The target is a bacterial HicA family toxin from a type II toxin-antitoxin system.

Target sequence: MGRRRIWKPRQVIRALRRLGFTQDRKRGKGDHIWFYKQVICLGSEKHTITTMIDPGVDDIPHSTMGYILDALALDDERFYKAYKGKYTEEMYEEYLLTVPKKRLLPPAMRR

Starting nanobody, numbered sequentially rather than by an antibody scheme: QVQLVESGGGLVQAGGSLRLSCAASGFTVRLAFMAWYRQAPGKEREWVAAIFPGDGSTKYADSVKGRFTISRDNAKNTVYLQMNSLKPEDTAVYYCYVWAGGDYWGQGTQVTVSA

Folding the sequences together gives this model.
Amino acid sequence: MGRRRIWKPRQVIRALRRLGFTQDRKRGKGDHIWFYKQVICLGSEKHTITTMIDPGVDDIPHSTMGYILDALALDDERFYKAYKGKYTEEMYEEYLLTVPKKRLLPPAMRR
Amino acid sequence: QVQLVESGGGLVQAGGSLRLSCAASGFTVRLAFMAWYRQAPGKEREWVAAIFPGDGSTKYADSVKGRFTISRDNAKNTVYLQMNSLKPEDTAVYYCYVWAGGDYWGQGTQVTVSA
């Protein structure tokens, strides 16, 4: 609660790349950088996880960071370990095999 | 920056058709979960149709299934909602939506279906 980590855009970008996300370079020339990863979920279902980063902020707002983590189905601790190289793309992919595709949809669509 | 611009709304008689367009900029529509929502006067915003990233599979609300079709044109970076056999109950403001670590909405386009 009062001890939430402050994330910089470069840290988030590094973590995303280490988790195997690819930058969308065709359409992502605006103020925001878009990342995507094609994944396999519970029941061998395919999905594409997409998120975006505003590289122009000094610190990513806590609410924005919450939305990013939710879209990845990750917590702050595992994402920080990804940033540090301790939680790998292979670990993330293995974890996602246990995650229903519904969990990776917008919250309103998860019911 | 993300922008969603809806167009194609208007006044149509029951039984008629309209095609809504959502021109997207700042991201590639093929890579994101996109949807149409609608909000009728005095009612809560409700989901209508969704198109999934990648393979482009679709889902529909029961009230529109068989009448509405969501699709996308990757070359134009645009998502469509083809609305056929329109009913007065379909009258609403229709919103384009994208999910990408947050909810992003267009400004909405009015569809009015007269008896």
């Amino acid at each position: 609660m009062g001890r939430r980590r402050i994330w910089k855009p470069r840290q988030v970008i590094r973590a995303l790349r280490r988790l195997g996300f690819t930058q969308d370079r065709k359409r992502g020339k605006g103020d925001h950088i878009w990342f995507y990863k094609q994944v396999i979920c519970l029941g061998s279902e395919k999905h594409t996880i997409t998120t975006m980063i505003d590289p122009g902020v000094d610190d990513i707002p806590h609410s924005t960071m919450g939305y990013i983590l939710d879209a990845l189905a990750l917590d702050d601790e595992r994402f920080y370990k990804a940033y540090k190289g301790k939680y790998t793309e292979e670990m993330y992919e293995e974890y996602l095999l246990t995650v229903p595709k519904k969990r990776l949809l917008p919250p309103a669509m998860r019911r | 920056q993300v922008q969603l611009v809806e167009s194609g709304g208007g006044l149509v008689q029951a039984g008629g058709s309209l095609r809504l367009s959502c021109a997207a900029s700042g991201f590639t529509v093929r890579l994101a979960f996109m949807a149409w929502y609608r909000q009728a006067p005095g009612k809560e915003r409700e989901w209508v149709a969704a198109i999934f990233p990648g393979d482009g599979s679709t889902k529909y609300a029961d009230s529109v299934k068989g009448r509405f079709t969501i699709s996308r044109d990757n070359a134009k970076n645009t998502v469509y909602l083809q609305m056929n056999s329109l009913k007065p109950e379909d009258t609403a403001v229709y919103y384009c939506y994208v999910w990408a670590g947050g909810d992003y909405w267009g400004q909405g386009t009015q569809v009015t279906v007269s008896a």

All structures and effects on binding described here are computed predictions, not measurements.

## Round 1: Gly102

Changing the nanobody's glycine 102 to aspartate, in CDR3, is predicted to be deleterious, so the starting design remains the reference, the best design so far. Glycine only grazes target Tyr67. Aspartate adds a marginal contact with target Met52, which binder Val2 loses, while binder Trp99 gains target Leu104. The new side chain may disturb neighbouring packing without finding a partner for its charge.

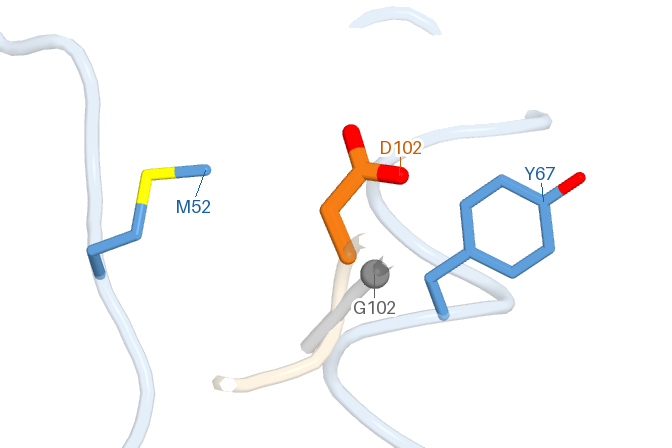
Glycine 102 to aspartate beside target Met52 and Tyr67, with the old residue gray, the new one orange and target residues blue. Only one of the repeated predictions is pictured each time, with dashes for its possible hydrogen bonds; the text follows the consensus of the predictions, so the two can differ.

## Round 2: Thr28

In CDR1, threonine 28 to arginine comes out behind in the prediction and is dropped. Threonine hydrogen-bonds to target Asp24 through both backbone and side chain. Arginine instead forms a salt bridge with Asp24 and lies against target Lys26, while binder Asn77 loses target Arg27. Complementary charge apparently does not make up for the close hydrogen bonding of a short residue.

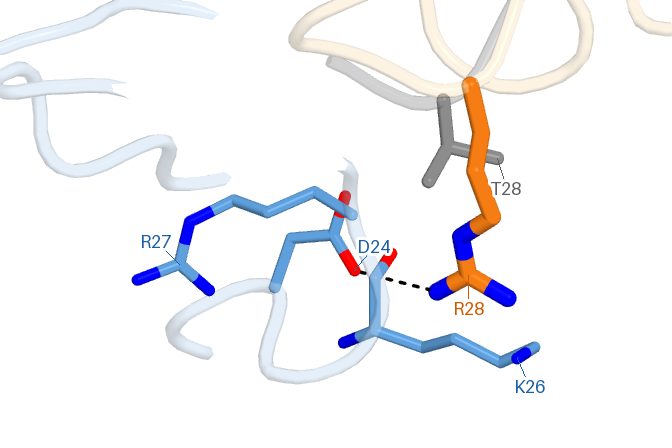
Threonine 28 to arginine, with target Asp24, Lys26 and Arg27.

## Round 3: Trp99

Tryptophan 99 to methionine, in CDR3, is expected to hurt badly and is not kept. The indole rests against target Ala71, Leu105, Pro106 and Pro107, whereas the methionine variant cannot be placed reliably on the target. A flexible chain is probably a poor substitute for a flat ring on this proline-rich surface.

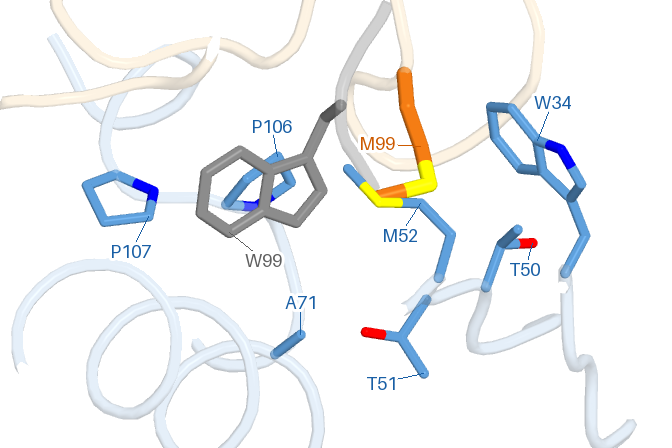
Tryptophan 99 to methionine, with target residues including Ala71, Pro106 and Pro107.

## Round 4: Phe27

The CDR1 change phenylalanine 27 to leucine is predicted to be harmful, and the reference stands. Both residues contact target Trp34, but with leucine, binder Thr28 loses its backbone hydrogen bond to target Asp24. Binder Asn77 and Tyr97 also part from target Arg27 and Pro106, respectively. The phenyl ring may help position the surrounding loop.

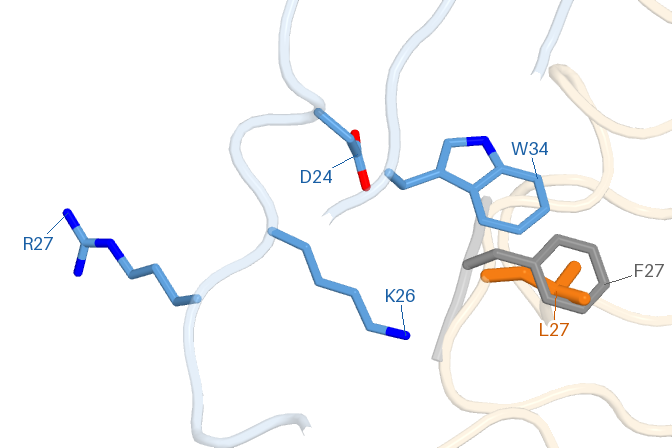
Phenylalanine 27 to leucine, with target Asp24, Lys26, Arg27 and Trp34.

## Round 5: Thr28

Threonine 28 to tyrosine falls far behind in the prediction and is discarded. The ring spreads across target Asp24, Lys26 and Arg27, but threonine's hydrogen bonds to Asp24 disappear, as does the contact of binder Ala100 with target Thr50. As with arginine, broader contact seems a poor exchange for well-placed hydrogen bonds.

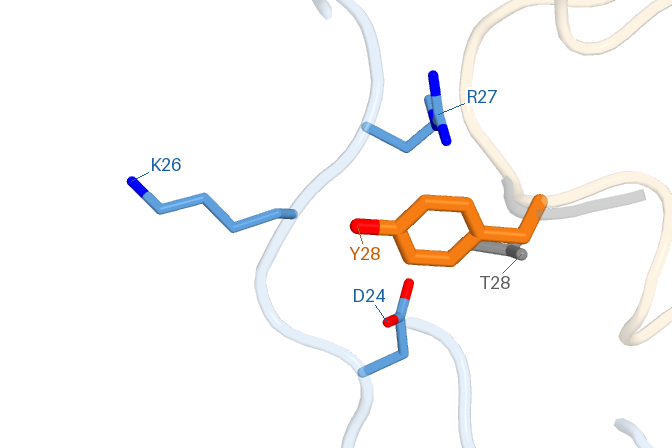
Threonine 28 to tyrosine, with target Asp24, Lys26 and Arg27.

## Round 6: Phe27

Changing phenylalanine 27 to methionine is expected to hurt, so phenylalanine stays. Methionine still meets target Trp34, and binder Trp99 gains target Leu104, yet the backbone hydrogen bond from binder Thr28 to target Asp24 is again lost. This shared loss suggests that hydrophobicity alone is not enough to hold CDR1 in place.

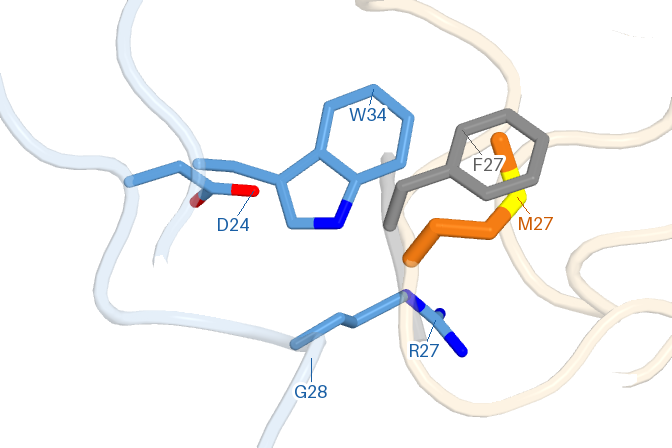
Phenylalanine 27 to methionine, with target Asp24, Arg27, Gly28 and Trp34.

## Round 7: Pro53

In CDR2, proline 53 to tyrosine is predicted to be strongly deleterious and is not adopted. Proline sits against target His47 and Thr48. Tyrosine contacts target Thr48 and Thr50 and hydrogen-bonds to the Thr48 backbone, but the nanobody shifts on the target.

Binder Arg30 gains a salt bridge to target Asp24, and binder Ala32 and Trp99 reach target Trp34 and Tyr67, respectively. Meanwhile, binder Val2 and Gly26 lose Trp34, and Thr28 loses its backbone bond to Asp24. Accommodating the large ring appears to cost more than the new contacts return.

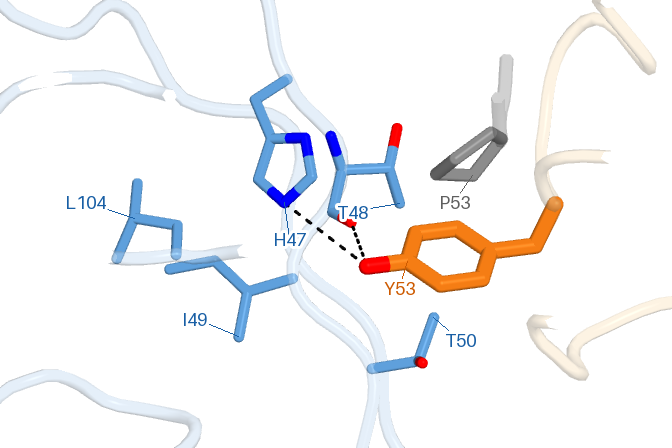
Proline 53 to tyrosine, with target residues including His47, Thr48 and Thr50.

## Round 8: Pro53

Proline 53 to leucine comes out far behind in the prediction, leaving the reference unchanged. No dependable binding arrangement emerges, so the fate of the contacts with target His47 and Thr48 is unknown. Leucine preserves nonpolar character, which points to proline's compactness or backbone constraint as the important feature.

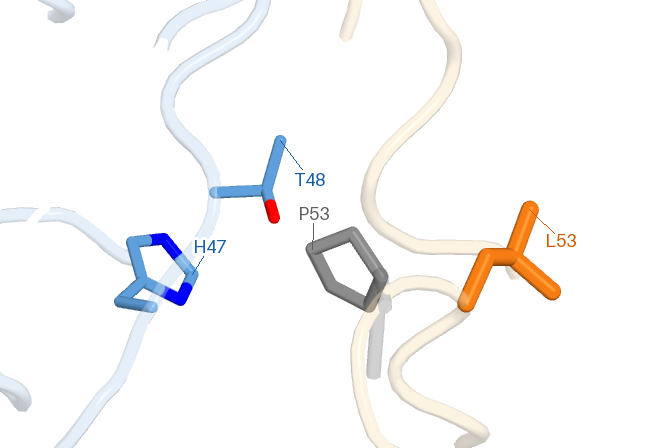
Proline 53 to leucine, laid onto the reference pose beside target His47 and Thr48.

## Round 9: Trp99

Tryptophan 99 to tyrosine is predicted to be beneficial, and this variant becomes the reference. Tyrosine preserves the packing against target Ala71, Leu105, Pro106 and Pro107 and adds a hydrogen bond to target Arg110. Taken with the methionine result, this suggests that the site favors an aromatic face, with the phenolic hydroxyl supplying a useful polar contact at its edge.

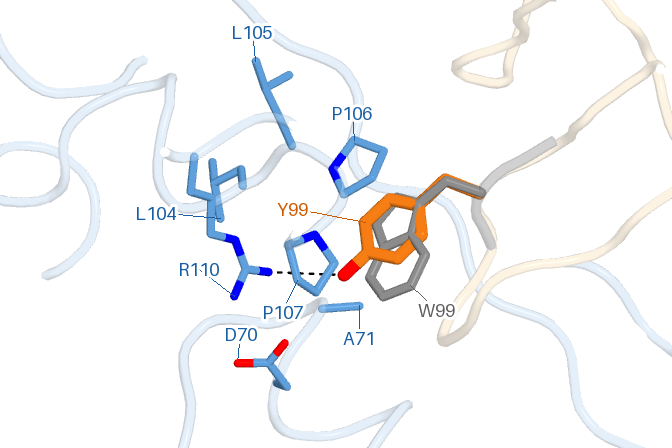
Tryptophan 99 to tyrosine, with target residues including Ala71, Leu105, Pro106, Pro107 and Arg110.

## Round 10: Asp103

The CDR3 change aspartate 103 to histidine is predicted to be neutral and is not carried forward. Aspartate only brushes target Pro106, whereas histidine settles against target Tyr67 and Pro107. The contacts do not explain why this extra packing brings no clear gain.

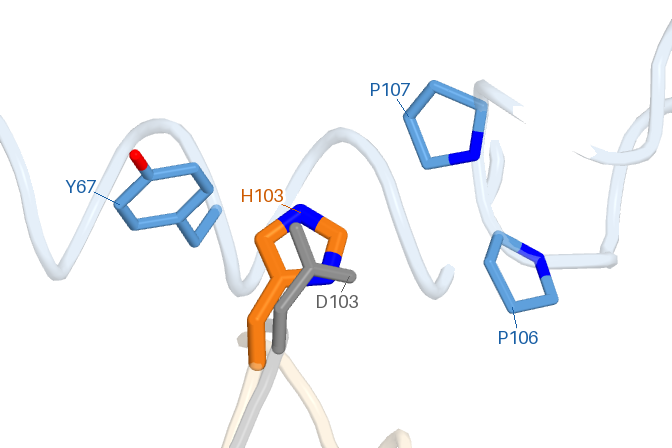
Aspartate 103 to histidine, with target Tyr67, Pro106 and Pro107.

## Round 11: Pro53

Proline 53 to valine is expected to hurt severely, and proline is retained. Where proline fits against target His47 and Thr48, valine yields no trustworthy model of the complex. Because the two are similar in size, bulk alone is an unlikely explanation. All three replacements remove the ring that restrains the backbone, which may be what shapes CDR2 for this target strand.

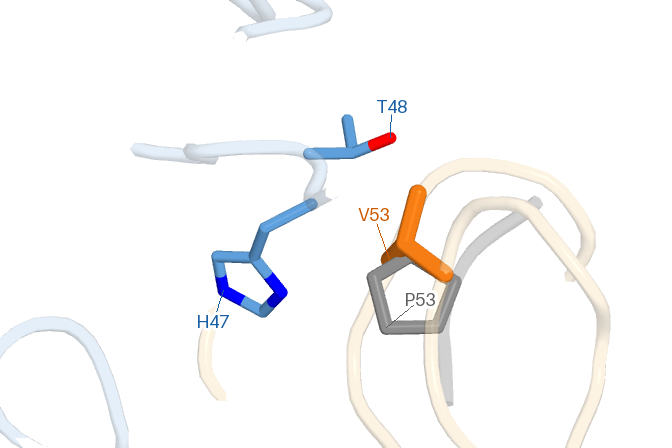
Proline 53 to valine, laid onto the reference pose beside target His47 and Thr48.

## Round 12: Arg30

Arginine 30 to serine, in CDR1, comes out ahead in the prediction and joins Tyr99 in the new reference. Neither residue makes a persistent contact with the target. Elsewhere, binder Ser25 gains a hydrogen bond to the backbone of target Lys29, binder Ala32 meets target Thr50, and binder Asn77 moves from target Arg27 to Lys26. Binder Gly26 gives up its backbone bond to target Trp34.

The effect therefore seems indirect. Serine may let the loop settle differently, or removing a positive charge may suit this basic region of the target.

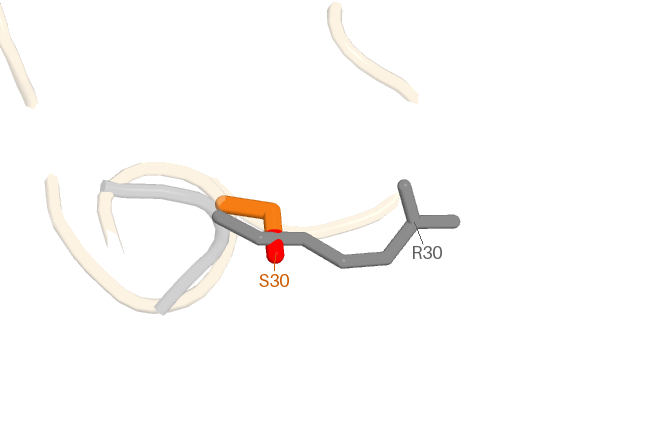
Arginine 30 to serine, with no target residue near enough to be drawn.

## Round 13: Gly102

Glycine 102 to isoleucine is predicted to be harmful and is set aside. Isoleucine presses against target Met52 and Tyr67, where glycine merely skims Tyr67. Binder Leu31 gains target Asp24, and binder Ala75 and Asn77 engage target Arg27, but the contacts acquired with Ser30 are lost. Since charged and nonpolar replacements both fare worse, glycine's small size or backbone freedom probably matters here.

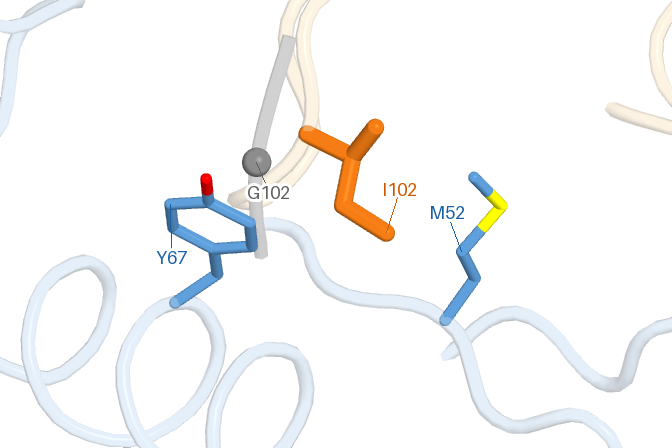
Glycine 102 to isoleucine, with target Met52 and Tyr67.

## Round 14: Phe33

In CDR1, phenylalanine 33 to glycine is predicted to be highly deleterious, so the reference holds. The ring covers target Leu105, Pro106 and Met109, and without it the nanobody has no well-defined placement. Glycine probably leaves this hydrophobic patch uncovered and may also loosen the binder's backbone.

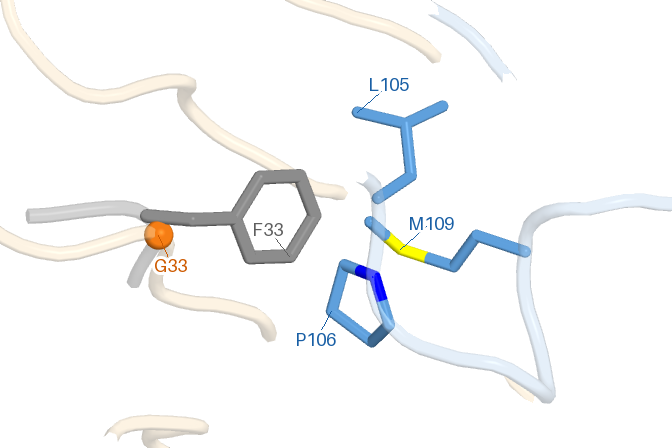
Phenylalanine 33 to glycine, with target Leu105, Pro106 and Met109.

## Round 15: Phe52

Changing phenylalanine 52 to isoleucine, in CDR2, is predicted to be harmless but no improvement, and phenylalanine stays. The ring leans on target Lys101 and Leu105, while isoleucine makes only glancing contact with these and target His47. Binder Leu31 gains packing against target Thr48, which may offset the loss.

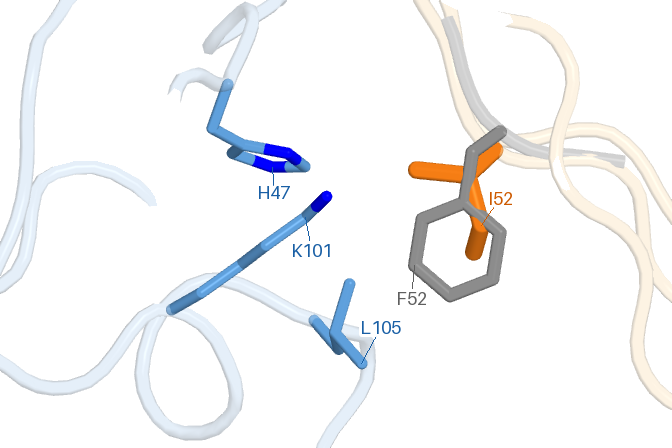
Phenylalanine 52 to isoleucine, with target His47, Lys101 and Leu105.

## Round 16: Asp103

Aspartate 103 to asparagine comes out about level in the prediction and is not kept. Aspartate lightly touches target Pro106, and asparagine is similarly peripheral to Pro106 and Pro107. Together with the histidine result, this suggests that the negative charge here contributes little.

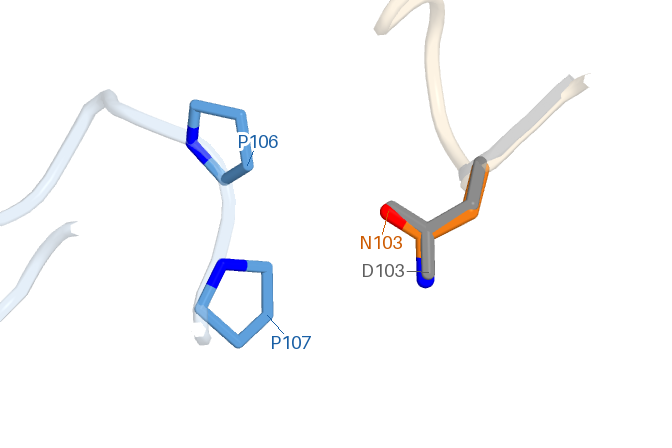
Aspartate 103 to asparagine, with target Pro106 and Pro107.

## The resulting design

The best design is the reference from round 12, carrying tryptophan 99 to tyrosine and arginine 30 to serine. It comes out far ahead of the starting nanobody in the prediction, and its interface is modelled with confidence.

Final sequence: QVQLVESGGGLVQAGGSLRLSCAASGFTVSLAFMAWYRQAPGKEREWVAAIFPGDGSTKYADSVKGRFTISRDNAKNTVYLQMNSLKPEDTAVYYCYVYAGGDYWGQGTQVTVSA

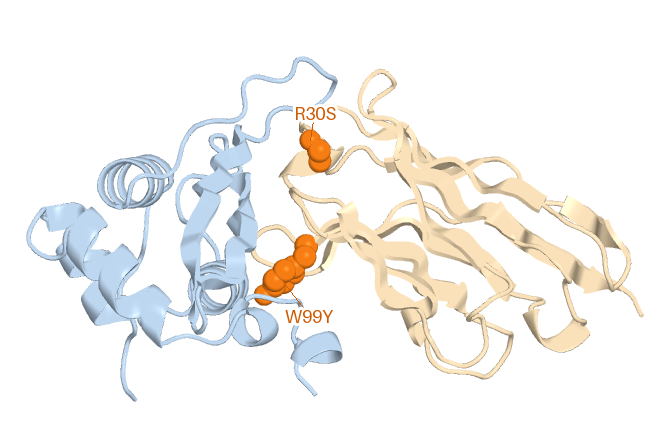
The final complex, with the target pale blue, the nanobody pale orange and its changed side chains, Ser30 and Tyr99, as orange spheres.

## What the target favors

The predictions favor aromatic side chains over the target's nonpolar patch around Leu105 and Pro106. Binder Phe33 and Tyr99 both cover it, supported by Trp47 and Tyr97, and Tyr99 also hydrogen-bonds to target Arg110.

Along the target's strands and the adjoining loop, shape and hydrogen bonding appear to count for more than added bulk. The favored binder residues are a rigid Pro53 against target His47 and Thr48, an aromatic Phe27 against target Trp34, and a short, polar Thr28 bonded to target Asp24. In the final model, the backbones of binder Leu31 and Gly101 also hydrogen-bond to target Thr50. Serine is preferred to arginine at binder position 30, and glycine is preferred at 102, while positions 52 and 103 tolerate the replacements tried.

The predictions weigh most heavily against replacing binder Pro53, removing the ring at 33 or 99, or placing tyrosine at 28. They also disfavor arginine at 28, leucine or methionine at 27, and aspartate or isoleucine at 102, even where the new side chain keeps or adds contacts.